Interviewer: The starting design is a 63-residue minibinder against a 2'-5' RNA ligase from Cytophagales.

The target sequence is: MFAITSLLNPANAKRINRIVKSLETRFALDDVQDTPDPHLTYLLIGTRRLNDLKDMLREVATTTPPFSAYTTGLGVFPGENPVIYIPVLRSNDLNLLHQRVLDVTAPLCRASSTYGPDRWLPHLSLALHDTTPDLLGPVLGYLNKETYNLRLNVNNLAILRKKGDLFVQEEVFELTGKP

The binder starts as: SQEDRSRKMIEYYFKSFTDHDIDIRFFRLNGDLYAAVYLTKKTPDGKPRPPKGIVFIPIDYQN

The two are predicted to dock like this:
Amino acid sequence: MFAITSLLNPANAKRINRIVKSLETRFALDDVQDTPDPHLTYLLIGTRRLNDLKDMLREVATTTPPFSAYTTGLGVFPGENPVIYIPVLRSNDLNLLHQRVLDVTAPLCRASSTYGPDRWLPHLSLALHDTTPDLLGPVLGYLNKETYNLRLNVNNLAILRKKGDLFVQEEVFELTGKP
Amino acid sequence: SQEDRSRKMIEYYFKSFTDHDIDIRFFRLNGDLYAAVYLTKKTPDGKPRPPKGIVFIPIDYQN
């Protein structure tokens, strides 16, 4: 399984990793660190056509200029193991990149409906899998002492490959398109 | 109702979040139910204050 993503710029990656580490220290929440590179996910895909996937994403990257995306607030996907995250706002540029990723990958596999253009909720994960509903109040109270208004520099497309419990970088393409 | 069950779930999530009031607003986007939880710091005198935070909860979103 692969995740098609953008890796966060170094300054924002450092900030997210500091938050994630503080959740481990204070609440023993560390499963999110299975993928150590903070990122924004456009699509999860299972395919045996990795070279075709790379070629298609290289073309998207070389024809897309880098752009800014913005975050605000916190979010929770509910359940027995709730996901705590920072929502990313869907700007026109972000929606366009997401749609191009969907268009070029459509021949390779079917996307889950949650990654479709009407349902996709871009986000930066802070905690997942080892959470419980009882932890949400304390964790959110701790997190809500700060604001989460980040400016992200979207300048890459990255393929992360699932390897056991970890996702590792398979390929990173710089966005080099012209405005 | 789905909103009633979701309200109870969200109130449970925030039950130990005692220095704020919460205001839960439900909305639908393309048929899916969402909640915005506005966090307002409690005041001893009951004066209203602007919300100091927001938590976004997709209720029936599948991850």
């Amino acid at each position: 399984m692969f995740a098609i993503t953008s890796l966060l710029n170094p300054a924002n990656a450092k900030r997210i990793n500091r938050i994630v580490k503080s959740l481990e220290t204070r609440f023993a929440l560390d499963d999110v660190q299975d993928t150590p590179d903070p990122h924004l996910t456009y699509l999860l895909i299972g395919t045996r056509r990795l070279n075709d996937l790379k070629d298609m994403l290289r073309e998207v990257a070389t024809t897309t200029p880098p752009f800014s995306a913005y975050t605000t607030g916190l979010g929770v996907f509910p359940g027995e193991n709730p996901v705590i995250y920072i929502p990313v706002l869907r700007s026109n540029d972000l929606n366009l990149l997401h749609q191009r990723v969907l268009d070029v990958t459509a021949p390779l596999c079917r996307a889950s409906s949650t990654y479709g253009p009407d349902r996709w909720l871009p986000h930066l994960s802070l905690a997942l899998h080892d959470t419980t509903p009882d932890l949400l109040g304390p964790v959110l109270g701790y997190l809500n002492k700060e604001t989460y208004n980040l400016r992200l520099n979207v300048n890459n497309l990255a393929i992360l490959r699932k390897k056991g419990d970890l996702f590792v970088q398979e390929e990173v393409f710089e966005l080099t398109g012209k405005p | 109702s789905q909103e009633d069950r979701s309200r109870k779930m969200i109130e449970y999530y925030f039950k130990s979040f005692t220095d704020h009031d919460i205001d839960i607003r439900f909305f639908r986007l393309n048929g899916d139910l969402y909640a915005a939880v506005y966090l307002t710091k409690k005041t001893p005198d009951g004066k209203p204050r602007p919300p100091k935070g927001i938590v976004f909860i997709p209720i029936d979103y599948q991850n």

How does it sit?

Designer: Every structure and binding verdict here comes from computation, with no experimental measurement behind it. The binder's third strand pairs with the target strand at L74 and V76. Its first helix lays M9, Y12, Y13 and F14 across target P78, P133, D134, L136 and L140. Binder P58 and Y61 rest against target F77 and L121, and binder D32 forms a salt bridge with target R119.

Interviewer: What does the swap Y13R do in the binder's first helix?

Designer: It is predicted to bind far worse, and the variant has no reliable placement on the target. The tyrosine lies against target P78, P133 and L136 and hydrogen-bonds to the backbone of G79. A flexible, charged arginine is probably a poor substitute for a flat ring among those nonpolar neighbours. The starting design stays the incumbent.

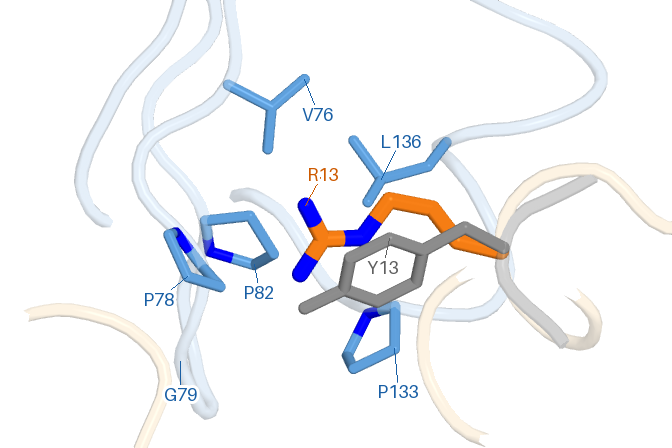
Y13R laid onto the earlier design's pose near target P78, G79, P133 and L136, with the old side chain gray, the new one orange and target residues blue. Here and below, any dashes link polar atoms that lie close in one sampled model; a bond that most other predictions lack is treated as absent in the text.

Interviewer: And G53M, in the third strand?

Designer: That is far superior by the score and becomes the incumbent. Glycine only grazes target N144, whereas methionine rests against both L140 and N144. Binder V55 also reaches target L140, Y13 gains target P82, and the backbone of K52 hydrogen-bonds to target N144. A few contacts go, including those of binder I54 and V55 with target L74. The likely benefit is that a long nonpolar side chain covers surface that glycine leaves bare.

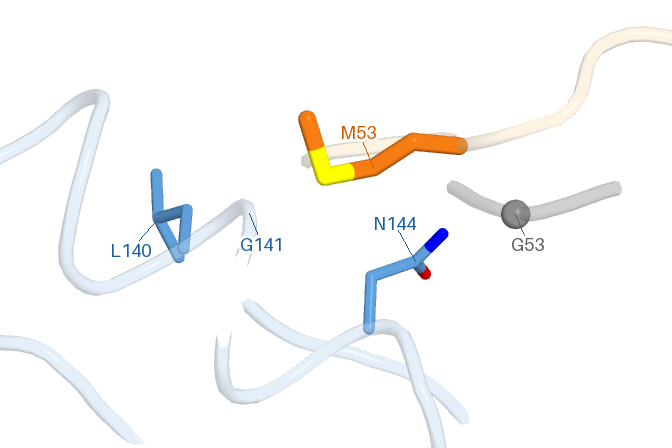
G53M beside target L140, G141 and N144.

Interviewer: What about D60E with Y61R, in the final loop?

Designer: The pair is predicted to bind far worse, with no dependable pose. Binder D60 has only a marginal contact with target R119, while Y61 sits against target F77, T114 and L121. Losing that ring seems the likelier cause, though the two swaps are not separated.

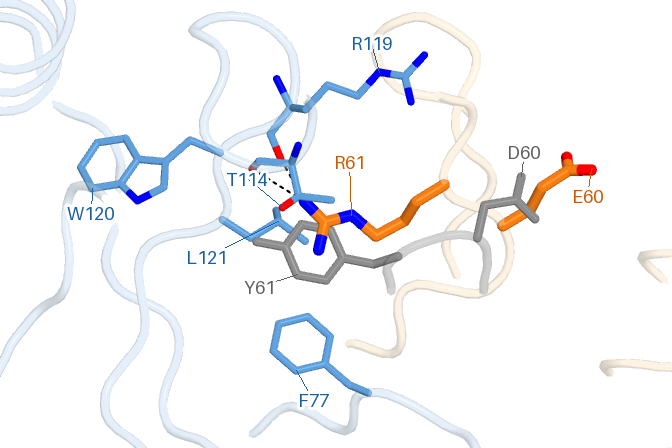
D60E and Y61R near target F77, T114, R119 and L121.

Interviewer: How does Y13K fare together with Y61I?

Designer: By the score it is far inferior, and its position on the target is uncertain. Lysine removes the ring lying among target P78, P82, P133 and L136, and isoleucine removes the one beside F77 and L121. Isoleucine is nonpolar, but shorter and branched. Either swap could be responsible.

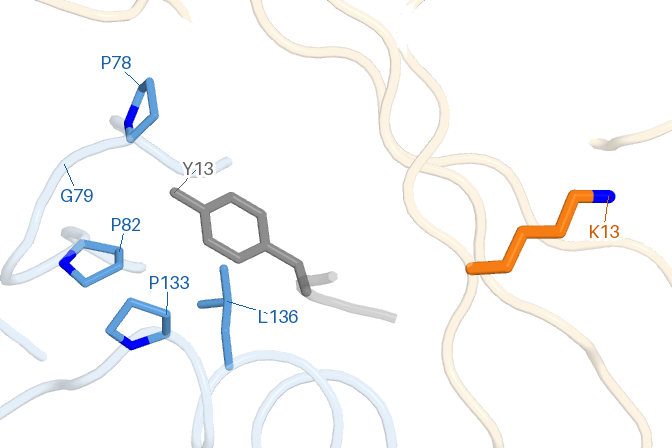
Y13K laid onto the earlier design's pose near target P78, P82, P133 and L136.

Interviewer: What happens with I54V in the third strand?

Designer: It is predicted to bind worse. Both side chains merely brush target L74. Binder F17 and F56 gain contacts with target G141 and L121, respectively, but the hydrogen bond from the K52 backbone to target N144 disappears. Isoleucine may help position this end of the strand, although its own contacts don't explain the result.

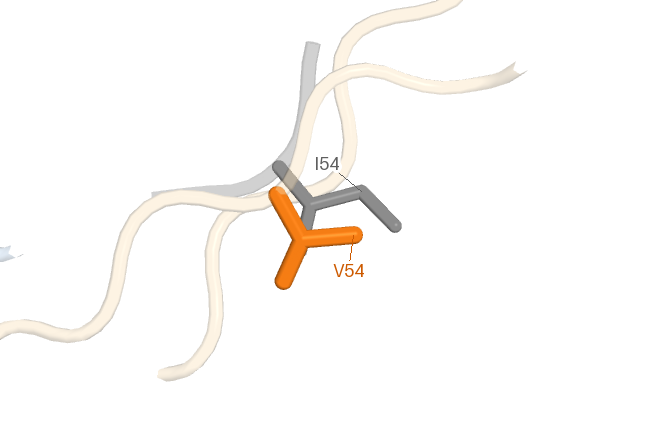
I54V, with no target residue close enough to be drawn.

Interviewer: And K15R, just after the helix?

Designer: The variant is inferior by the score. Arginine keeps the salt bridge with target D134, and binder F17 gains target L140 and G141. However, binder Y12 loses its close fit against target P133 and D134, and Y13 loses its hydrogen bond to target G79. The bulkier charged group may nudge the helix out of place.

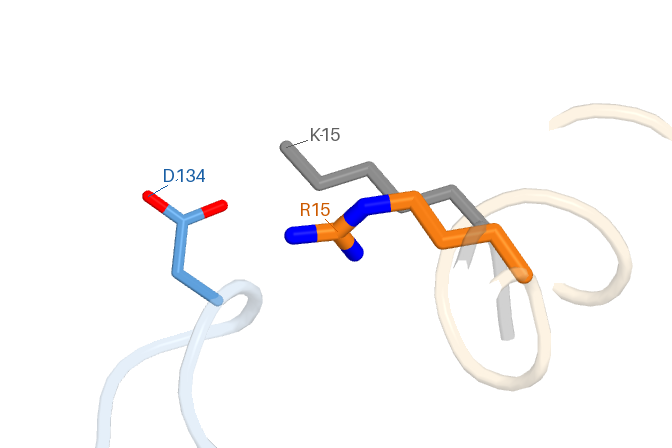
K15R beside target D134.

Interviewer: What comes of combining M53H and Y61M?

Designer: Predicted binding is far worse, and no convincing complex emerges. Histidine puts a more polar ring where methionine covers target L140, while the new methionine takes away the aromatic ring beside target F77 and L121. Both changes plausibly hurt, but their shares are unknown.

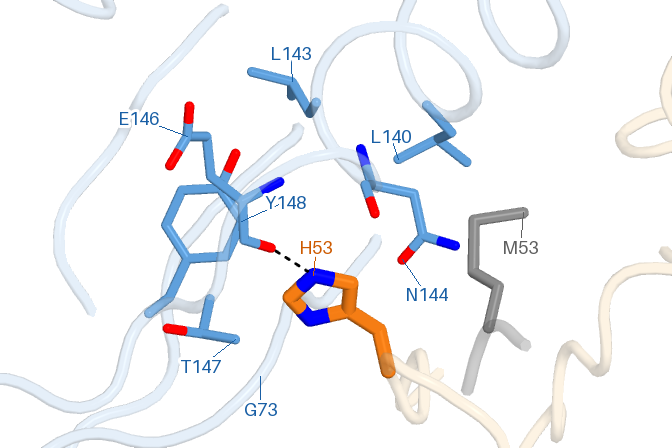
M53H near target L140, L143 and N144.

Interviewer: What if I54V comes with V55S?

Designer: That variant is far inferior by the score and lacks a trustworthy pose. Binder V55 nestles against target G75, V76 and L140, and serine puts a small polar group in this greasy spot. Since I54V alone costs less, the serine probably adds damage of its own.

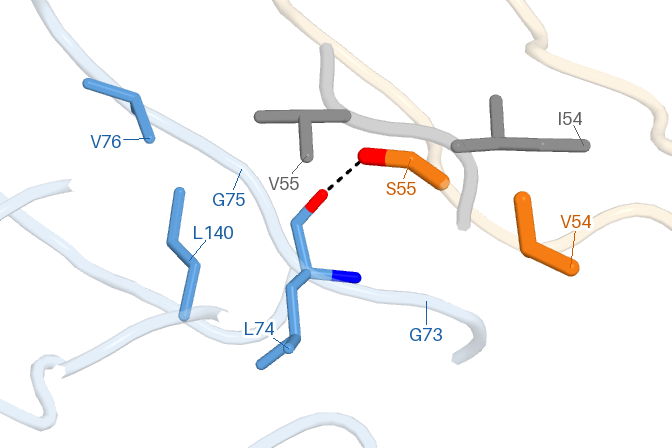
V55S and I54V near target L74, G75, V76 and L140.

Interviewer: How about N30T in a loop, with F56L in the third strand?

Designer: Together they are predicted to bind far worse. Threonine turns a glancing contact with target D118 into a closer one, with a hydrogen bond to its backbone. Leucine keeps the strand pairing with target L74 and V76 and adds a backbone hydrogen bond to Y85. Meanwhile binder K52 loses target N144, and V55 loses target L140. Those losses may outweigh the new bonds, but neither swap can be singled out.

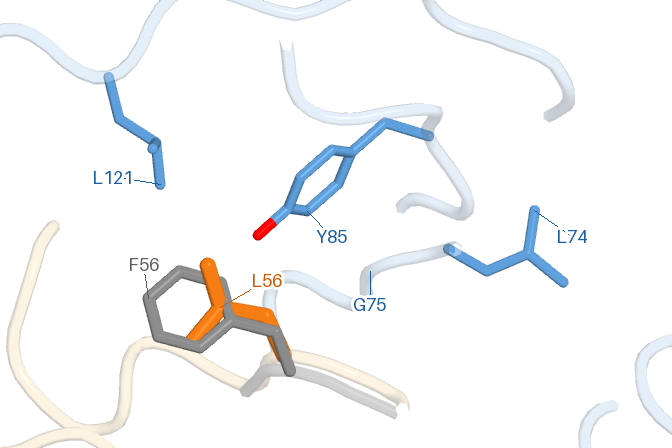
F56L near target L74, G75, Y85 and L121.

Interviewer: What does F17N do in the loop after the helix?

Designer: It comes out far inferior by the score. Phenylalanine lies against target G137, and asparagine keeps that contact while adding a hydrogen bond to the G137 backbone. Yet binder Y13 loses target G79 and P82, and K52 loses target N144. I infer that the large ring helps seat this region in a way a small amide cannot.

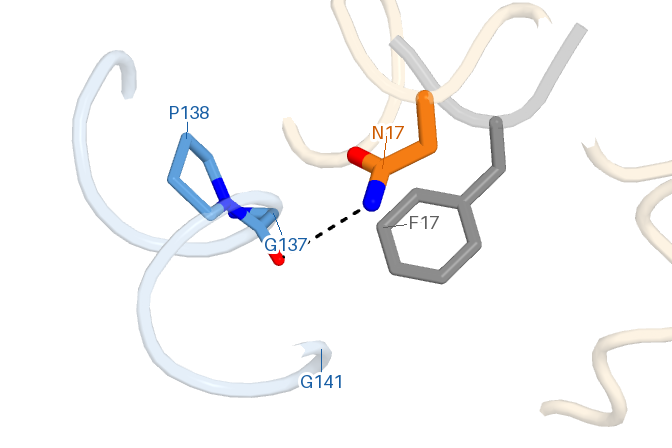
F17N near target G137, P138 and G141.

Interviewer: And Y38F in the second strand, with I59L in the final loop?

Designer: This variant is predicted to bind better, and it takes over as the incumbent. Position 38 makes no lasting target contact with either ring, and position 59 only skims target P78 either way. Elsewhere, binder F14 gains target G137, and Y61 settles against target R119 and hydrogen-bonds to its backbone. The benefit looks indirect, and it cannot be assigned to one swap.

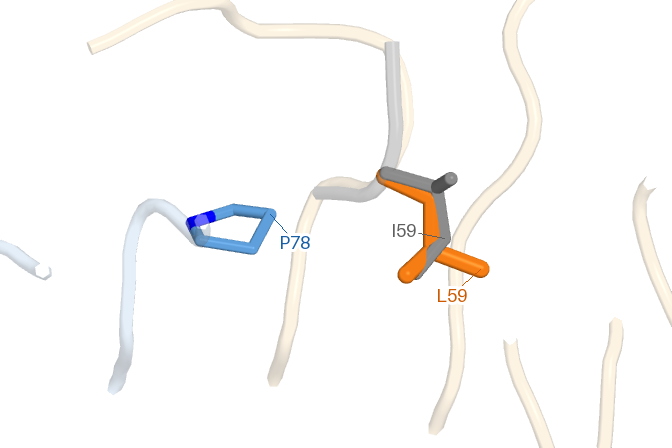
I59L beside target P78.

Interviewer: What about R25Q in the first strand?

Designer: The score is about level, so the incumbent stays. Neither arginine nor glutamine holds a contact with the target, which fits a position where charge matters little to the interface.

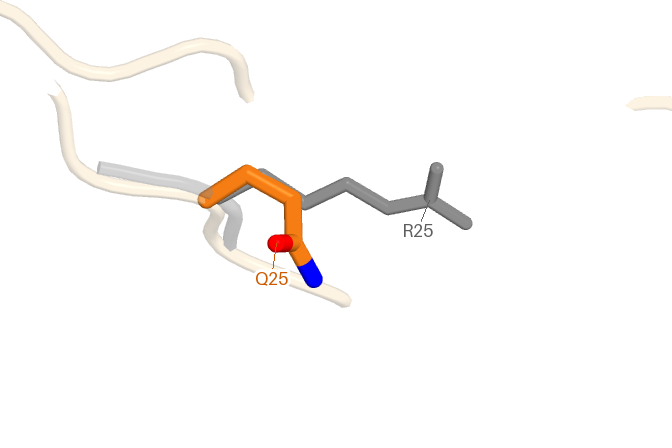
R25Q, with no target residue close enough to be drawn.

Interviewer: How does P58A do, in the third strand?

Designer: It is predicted to bind about as well, and it is not carried forward. Proline touches target F77, Y85 and L121. Alanine keeps only F77 of these, but it has the backbone NH that proline lacks and forms a hydrogen bond with the backbone of target V76. The extra strand pairing may offset the lost nonpolar contact.

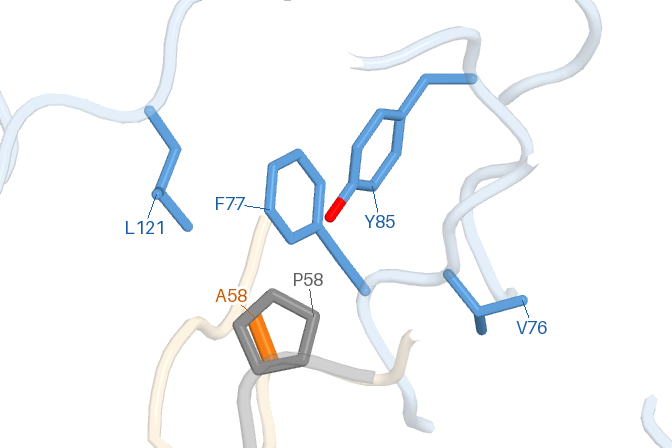
P58A near target V76, F77, Y85 and L121.

Interviewer: What about A36Y in the second strand, with K52D in the third?

Designer: The pair is superior by the score and becomes the incumbent. Position 36 has no persistent target contact before or after. Position 52 bonds to target N144 through its backbone, so the bond survives the charge reversal. Binder N30, I57 and P58 actually lose contacts with target D118, V76 and Y85, respectively. The contacts don't explain this gain, and neither swap is tested alone.

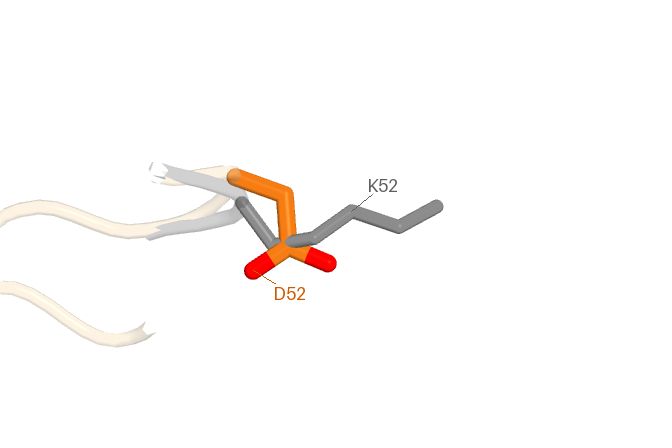
K52D, with no target residue close enough to be drawn.

Interviewer: And Q62L, near the binder's end?

Designer: Predicted binding is essentially unchanged, so glutamine stays. It lightly touches target P78 and G79, while leucine sits more firmly against P78. That added nonpolar contact apparently counts for little at the tail.

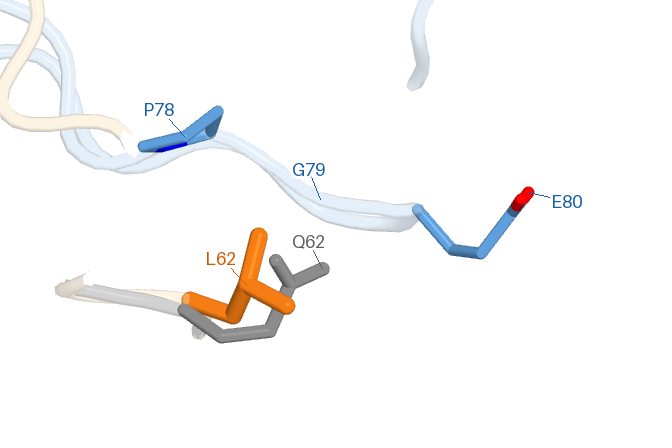
Q62L near target P78, G79 and E80.

Interviewer: Which design is best overall?

Designer: The one carrying A36Y, Y38F, K52D, G53M and I59L. It is predicted to bind far better than the start, and its interface is modelled with confidence.

Its sequence is: SQEDRSRKMIEYYFKSFTDHDIDIRFFRLNGDLYAYVFLTKKTPDGKPRPPDMIVFIPLDYQN

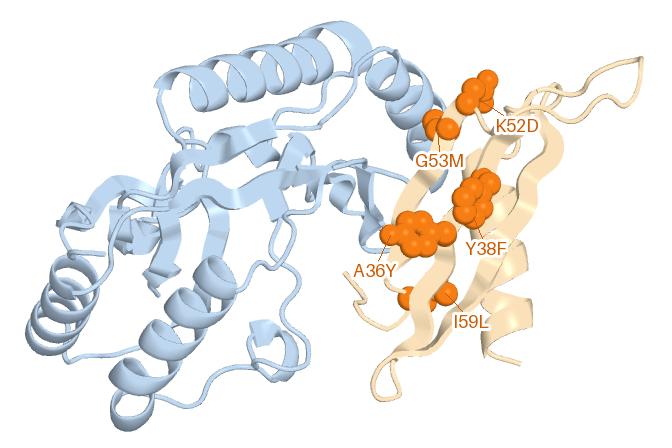
The whole final complex, with the target pale blue, the binder pale orange and the side chains that differ from the start as orange spheres.

Interviewer: What does this target want from a binder?

Designer: The predictions favor a strand paired with target L74 and V76 through the backbone of binder F56, with nonpolar side chains covering target L140. Methionine at binder position 53 is the clearest single gain, and valine at 55 appears to support it. They also favor aromatic rings at binder Y13, among target P82, P133 and L136, and at F17, against target G137. Binder Y61, beside target F77 and L121, probably belongs with them, though it is only ever swapped alongside another residue. Around these, the favored design keeps salt bridges from binder K15 to target D134 and from binder D32 to target R119.

The predictions argue against putting charged or small polar groups in place of those rings and nonpolar side chains, and a new hydrogen bond is no guarantee of improvement. Even conservative swaps cost something at binder positions 15 and 54, while 25, 58 and 62 tolerate the substitutions tried.